# Designing a minibinder for the strand and loops of a hotdog domain

The target is an acyl-ACP thioesterase N-terminal hotdog domain-containing protein from Flavobacteriia.

Target sequence: MSSAHYQMKVDVVLEHIDGLGHVNNVQYLFWVQEVAKAHWDALTASIEDAEGIWVVRNHFIEYKRPALLGNRLRIETVVKTVRGPLSERFVSIKNDVTDKLLVQCTTSWCYLELKNRRPMAVPETIQKLLLAD

Its site combines a strand running from Val56 to Tyr63, a helical patch around Val26, Leu29 and Phe30, and loops carrying Asp18, Leu20, His22, Lys64 and Pro66. A 76-residue minibinder serves as the first lead.

Starting sequence: MKKKLTREEKFDIALQELQEEMEEILKENGKELEDVVITQSFFYDEDTDTLTIEQKLKDSATGEELASLEEIVDFN

The two are predicted to dock like this:
Amino acid sequence: MSSAHYQMKVDVVLEHIDGLGHVNNVQYLFWVQEVAKAHWDALTASIEDAEGIWVVRNHFIEYKRPALLGNRLRIETVVKTVRGPLSERFVSIKNDVTDKLLVQCTTSWCYLELKNRRPMAVPETIQKLLLAD
Amino acid sequence: MKKKLTREEKFDIALQELQEEMEEILKENGKELEDVVITQSFFYDEDTDTLTIEQKLKDSATGEELASLEEIVDFN
């Protein structure tokens, strides 16, 4: 699997289910955040001094089909663009068995220098890892 | 309790309110979750430390907008 793409799989359990009998939409937001963090952690595991933090500028999410108890979900993410301190991340959540798209999300992130919280360009080495096919 | 709500708690409350309102709209229109496409847009304003959440519900078959909802989270 290339460094540009990351995925995780989760099983839908009862705690994820709301009063409508489907996965609560708030739960999908948690998973979108988790897969982005997991991807970043994986990319930077061998880079001791990743000196920035990501903050969200904006976020757009589309809930196309609900997930049900017992579904296995495949959550996939890729960074589409990096320009200076800005990146655009795409996340999809699919039923792992049927391959149907359930949720998709686009997030605009800004990279900040940890100490002063000012926008900081994503280092070229990290940029290459984020965008490698 | 005298404790001020955290940023995370304020965010969670706003999302819960949107969820409850969505459920009410589905009931009022005789729709199930499978009958709609829901979108959320999040816009953070650094100058005011506020987050605007816009939520829309559209009929999957017709594309008709059933509702457009907004919550503003003030983190101050």

All structures and binding outcomes here are computed estimates, and none has been measured. Each candidate is made from the current lead and compared with it.

## The binder's first strand and the loop before it

Would L33I/V37F/F42M improve predicted binding? The binder's Leu33 rests on the target's His22 and Pro66, and Val37 on Glu62. Its Phe42 lies against Leu29 and His59, pairing with the latter's backbone. No, this is a large setback. The model cannot place the binder reliably, so contacts cannot single out a culprit.

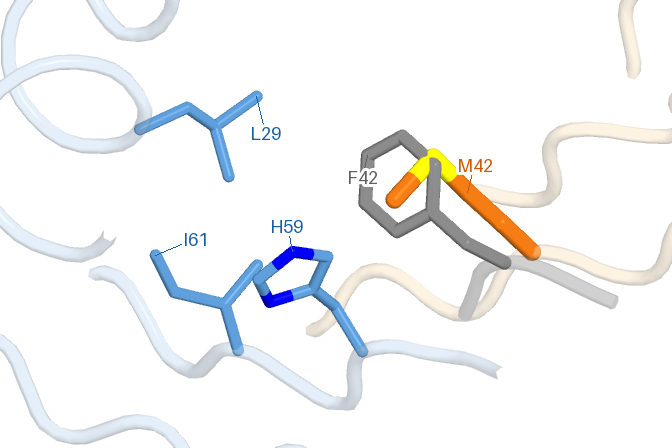
F42M near the target's Leu29, His59 and Ile61, with the old side chain gray, the new one orange and target residues blue. The close-ups each come from a single predicted structure, whose polar contacts are dashed; the discussion ignores those that don't recur across predictions.

Is E23N/L33Q/F43V harmful or helpful? The binder's Glu23 touches the target's Leu20 near the like-charged Asp18, Leu33 covers His22 and Pro66, and Phe43 grazes Asn58. Harmful, the prediction says. Gln33 hydrogen-bonds to His22 and the binder's Tyr44 gains a backbone bond to Arg57, but Val37 leaves Glu62. The new bonds may not repay the lost nonpolar packing.

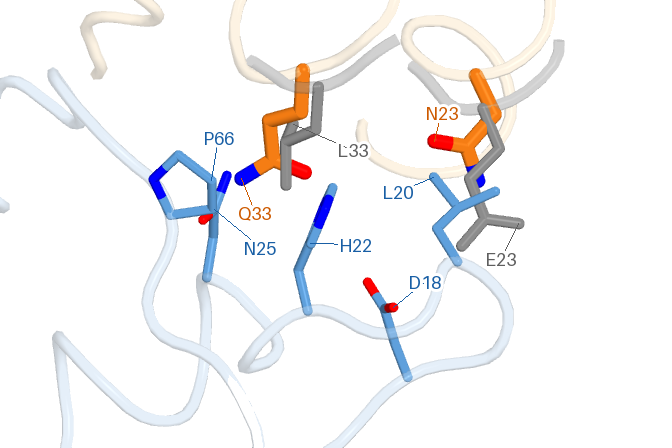
L33Q and E23N with the target's Asp18, Leu20, His22 and Pro66.

Which is expected to bind more tightly, Q40K or the current lead? The binder's Gln40 pairs with the backbone of the target's Ile61, touches Ile61 and Tyr63, and hydrogen-bonds to Tyr63. The lead, by a wide margin. Lysine keeps the pairing and packing but loses the Tyr63 bond. That suggests this spot wants a neutral hydrogen-bonding amide rather than a charge.

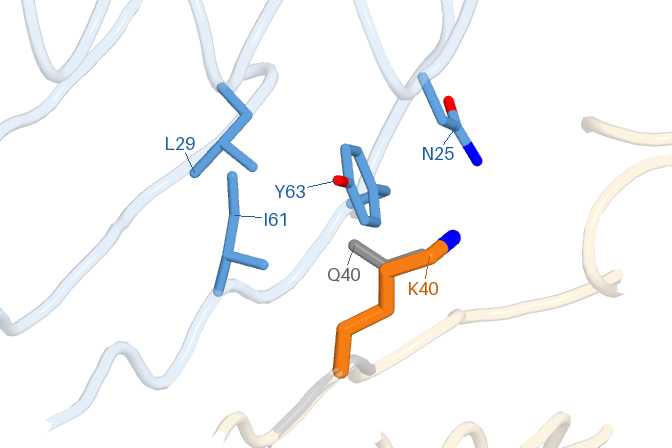
Q40K beside the target's Leu29, Ile61 and Tyr63.

## The helix near Asp18 and the strand pairing

Where does E23K land relative to the current lead? It reverses the charge of the binder's Glu23, which sits by the target's Asp18 and Leu20. On par, in the model, so the lead stays. Lys23 still touches Leu20 and removes the like-charge pairing, but forms no salt bridge. That repulsion probably costs little.

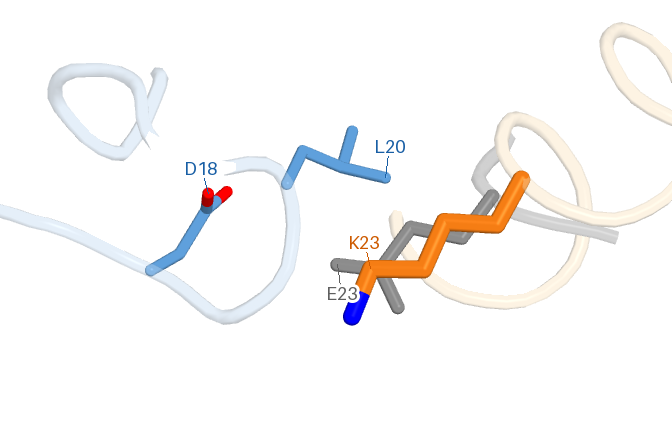
E23K near the target's Asp18 and Leu20.

Would Q19G/E34K/V37I be preferred for engaging the target? The binder's Gln19 and Glu34 hydrogen-bond to the target's Asp18 and His22 respectively, Glu34 also touches Pro66, and Val37 meets Glu62. No, the lead is predicted to bind far better. No dependable pose emerges. Replacing both hydrogen-bonding side chains could be responsible, and glycine also tends to destabilize helices.

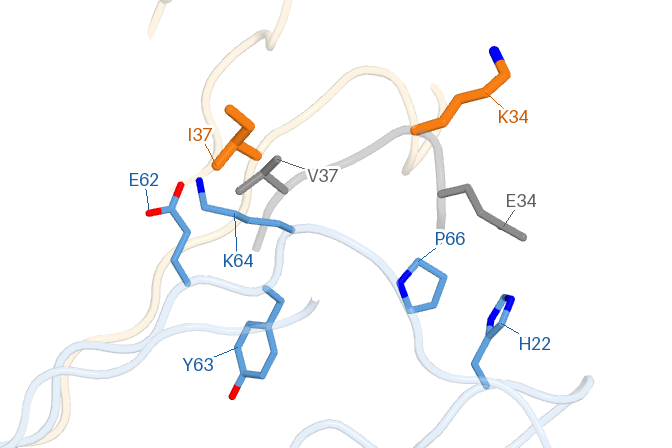
V37I and E34K with the target's His22, Glu62, Lys64 and Pro66.

Would switching to Q19K/V37I/Q40R give a better predicted binder? The binder's Gln19 and Gln40 bond to the target's Asp18 and Tyr63, while Val37 touches Glu62. No, it falls far behind, with its placement left uncertain. Arginine may share lysine's problem at position 40, though the other mutations could contribute.

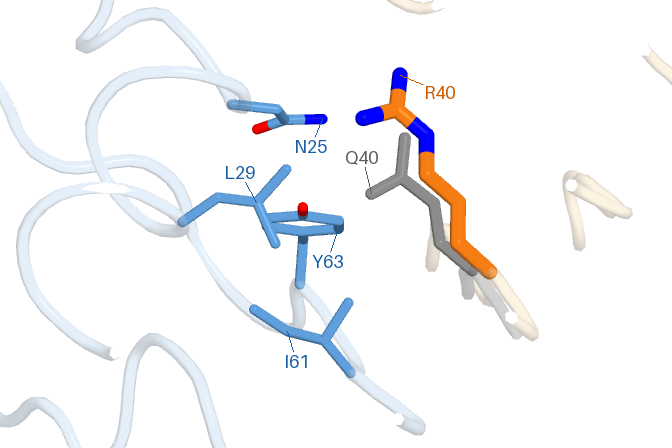
Q40R, laid onto the earlier design's pose, near the target's Ile61 and Tyr63.

Does Q19N/T39K/S41L help or hurt? The binder's Gln19 reaches the target's Asp18, Thr39 lies on Phe60 and Glu62, and Ser41 skims His59 and Phe60. It hurts badly, by this estimate. Lys39 gains a salt bridge to Glu62 and Leu41 settles on Phe60, yet Asn19 makes no lasting contact and Val37 loses Glu62. Asparagine may simply be too short to reach Asp18.

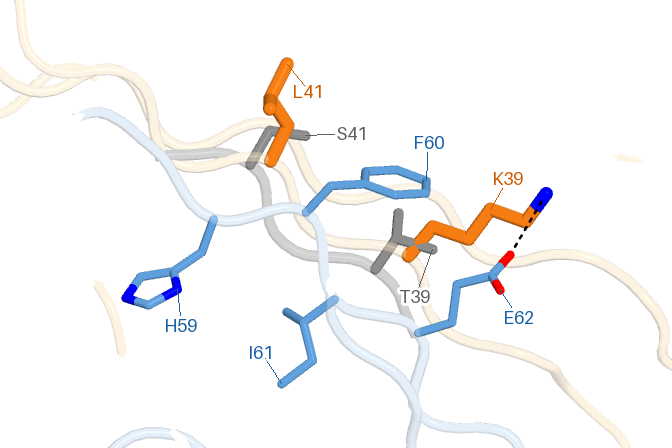
T39K and S41L over the target's His59, Phe60 and Glu62.

Compare E23V/I38V/F43D with the current lead: which has the tighter predicted binding? The binder's Glu23 neighbors the target's Asp18 and Leu20, Ile38 packs and pairs backbones with Tyr63, and Phe43 brushes Asn58. The candidate does, and it becomes the lead. Val23 keeps Leu20, Val38 keeps both Tyr63 interactions, and Asp43 lightly touches Arg57 and Asn58. Valine may suit the nonpolar Leu20, and aspartate the positive Arg57, but neither is tested alone. Relieving repulsion at position 23 is unlikely to be the whole explanation, since E23K did that too.

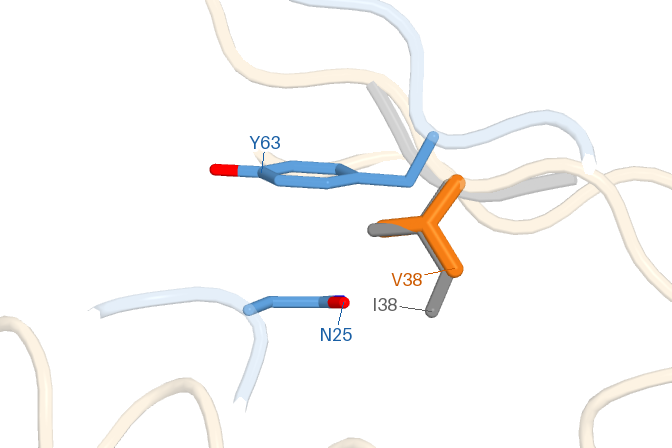
I38V beside the target's Asn25 and Tyr63.

## Around Val26, Leu29 and Phe30

Where does F42L rank against the new lead? The binder's Phe42 spans the target's Leu29 and His59. Below it, in the calculation. Leu42 keeps its packing and backbone bond with His59 but loses Leu29, so the smaller side chain seems to leave a gap in this setting.

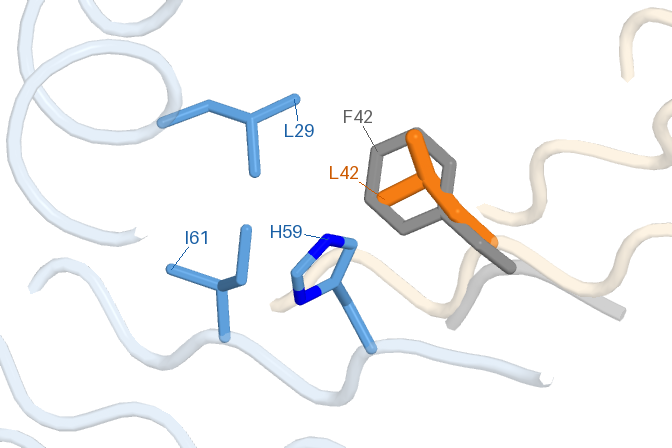
F42L with the target's Leu29, His59 and Ile61.

Would D12Q/V23F/L33F be favored over the current lead? The binder's Asp12 just reaches the target's Phe30, Val23 touches Leu20, and Leu33 sits on His22 and Pro66. No, its modelled binding is much weaker. Gln12 picks up Val26 and Phe23 retains Leu20, but the binder's Phe33 and Glu34 both lose His22, and Val37 loses the contact it has with Lys64 in this lead. The bulky rings may push the binder's loop out of place.

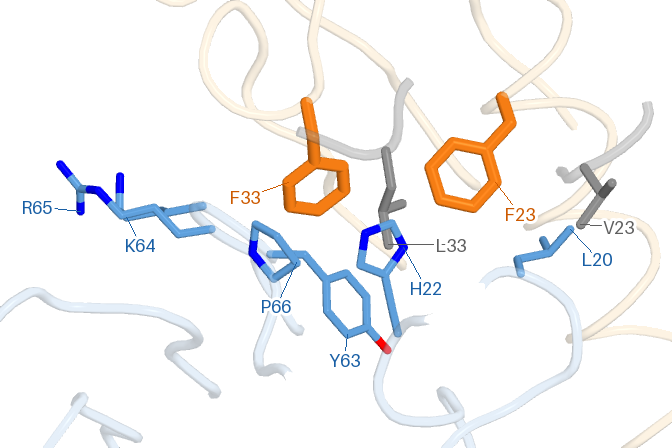
L33F and V23F near the target's Leu20, His22, Lys64 and Pro66.

Would adopting D12L improve predicted binding? It replaces the binder's Asp12, at the fringe of the target's Phe30. Yes, and it becomes the lead. Leu12 also makes only glancing contact with Phe30, so contacts do not explain the gain. Plausibly, leucine is more comfortable than a charge beside this nonpolar patch, and it favors a helix more than aspartate does.

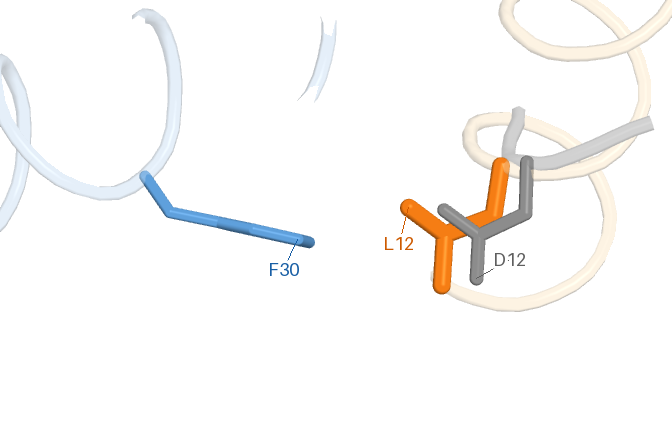
D12L next to the target's Phe30.

Is L15M/S41R/F42L a help or a hindrance? The binder's Leu15 covers the target's Val26 and Leu29, Ser41 grazes His59 and Phe60, and Phe42 contacts Leu29 and His59. A help, according to the model, and all three mutations carry forward. Met15 touches only Val26, now joined by the binder's Phe11. Arg41 lies on Phe60 and Leu42 reaches Leu29, although Glu34 packs less against His22. F42L was a setback alone, so its changed neighbors may let it fit, or their gains may outweigh its cost.

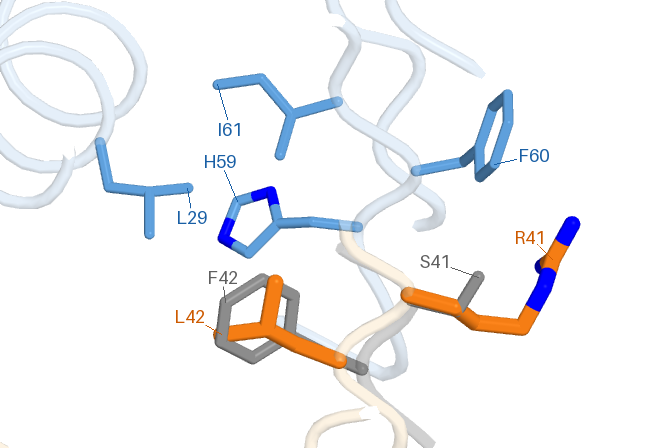
F42L and S41R against the target's Leu29, His59 and Phe60.

## Around Tyr63 and the edges of the site

Which should bind more tightly in the model, V38Y/T39E/Q40L or the current lead? The binder's Val38 and Gln40 both engage the target's Tyr63, Gln40 also pairs with Ile61, and Thr39 rests on Phe60 and Glu62. The lead, by far. Backbone pairing survives and Tyr38 adds contact with Asn25. However, Leu40 loses the Tyr63 bond, Glu39 brings a like charge near Glu62, and the binder's Glu34 leaves His22 and Pro66. Extra packing apparently cannot offset the poorer polar fit.

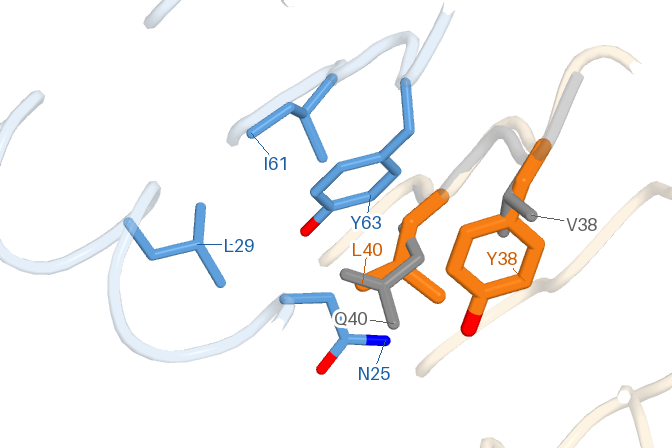
Q40L and V38Y with the target's Asn25, Ile61 and Tyr63.

Where does E8R/L33I/L57I fall? The binder's Glu8 brushes the target's Phe30 and Leu33 meets His22 and Pro66, while the binder's Leu57 has no persistent target contact. Its predicted binding is level with the lead, which stays. Arg8 leans on Phe30, Ile33 preserves both loop contacts, and Ile57 remains uninvolved. Isoleucine appears tolerable at position 33.

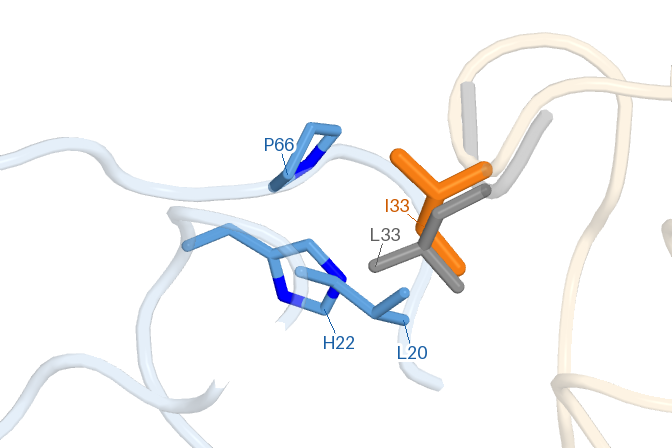
L33I near the target's Leu20, His22 and Pro66.

Would K2N/E24A/V37I be the better choice for engaging the target? The binder's Val37 touches the target's Lys64, while Lys2 and Glu24 make no regular contact. No, neither design has a predicted edge. Ile37 keeps Lys64 and the other two stay off the target, so the interface probably changes little.

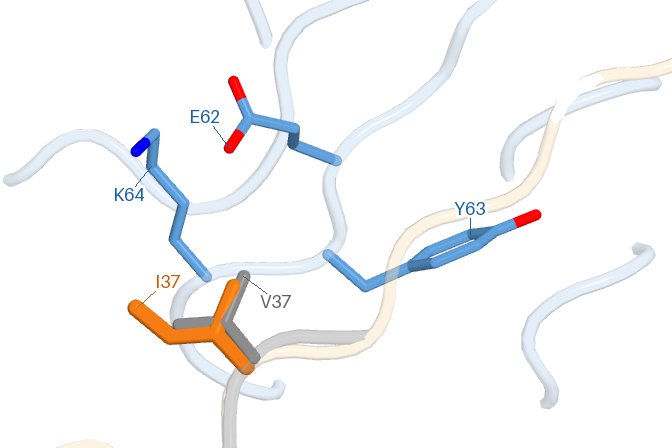
V37I beside the target's Glu62, Tyr63 and Lys64.

Would moving to K2N/V37I/D49N improve predicted binding? Of these binder residues, only Val37 consistently touches the target, at Lys64. No, it is a lateral move, and the lead stays. Ile37 holds that contact, and the binder's Asp43 now rests on Asn58 with no evident benefit. V37I again looks tolerable, suggesting that its companion mutations caused the earlier setbacks.

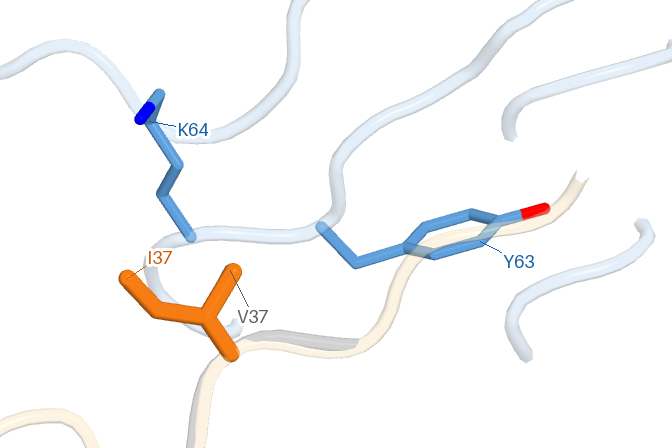
V37I with the target's Tyr63 and Lys64.

## What this target wants from a binder

The best design carries D12L/L15M/E23V/I38V/S41R/F42L/F43D. It has a confidently modelled interface and is predicted to bind far better than the starting design.

Final sequence: MKKKLTREEKFLIAMQELQEEMVEILKENGKELEDVVVTQRLDYDEDTDTLTIEQKLKDSATGEELASLEEIVDFN

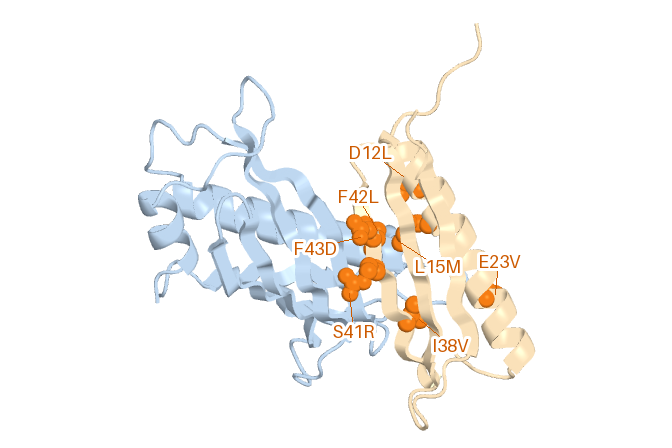
The final complex, with the target pale blue, the binder pale orange and side chains that differ from the start as orange spheres.

The predictions favor a binder strand that pairs with the target's, with binder positions 38, 40, 42 and 44 bonding to the backbones of Tyr63, Ile61, His59 and Arg57. Glutamine at 40 has the clearest support, as every candidate replacing it does far worse. The binder's Gln19 and Glu34, which bond to the target's Asp18 and His22, also look worth keeping, though neither is changed alone.

Around these polar contacts, the model favors nonpolar side chains. The binder's Phe11, Leu12 and Met15 cover the target's Val26, with Leu12 also packing against Phe30 in the final structure. Val23 meets Leu20, leucine or isoleucine at 33 meets His22 and Pro66, and valine or isoleucine at 37 meets Lys64. Position 42 seems to need a hydrophobic side chain that reaches Leu29, while the binder's Thr39 and Arg41 cover Phe60.

The predictions argue against aspartate at binder position 12 and against losing the side-chain bond to the target's Tyr63. With less certainty, because these mutations come in groups, they also discourage charges at 39 and aromatic rings at 23, 33, 37 or 38.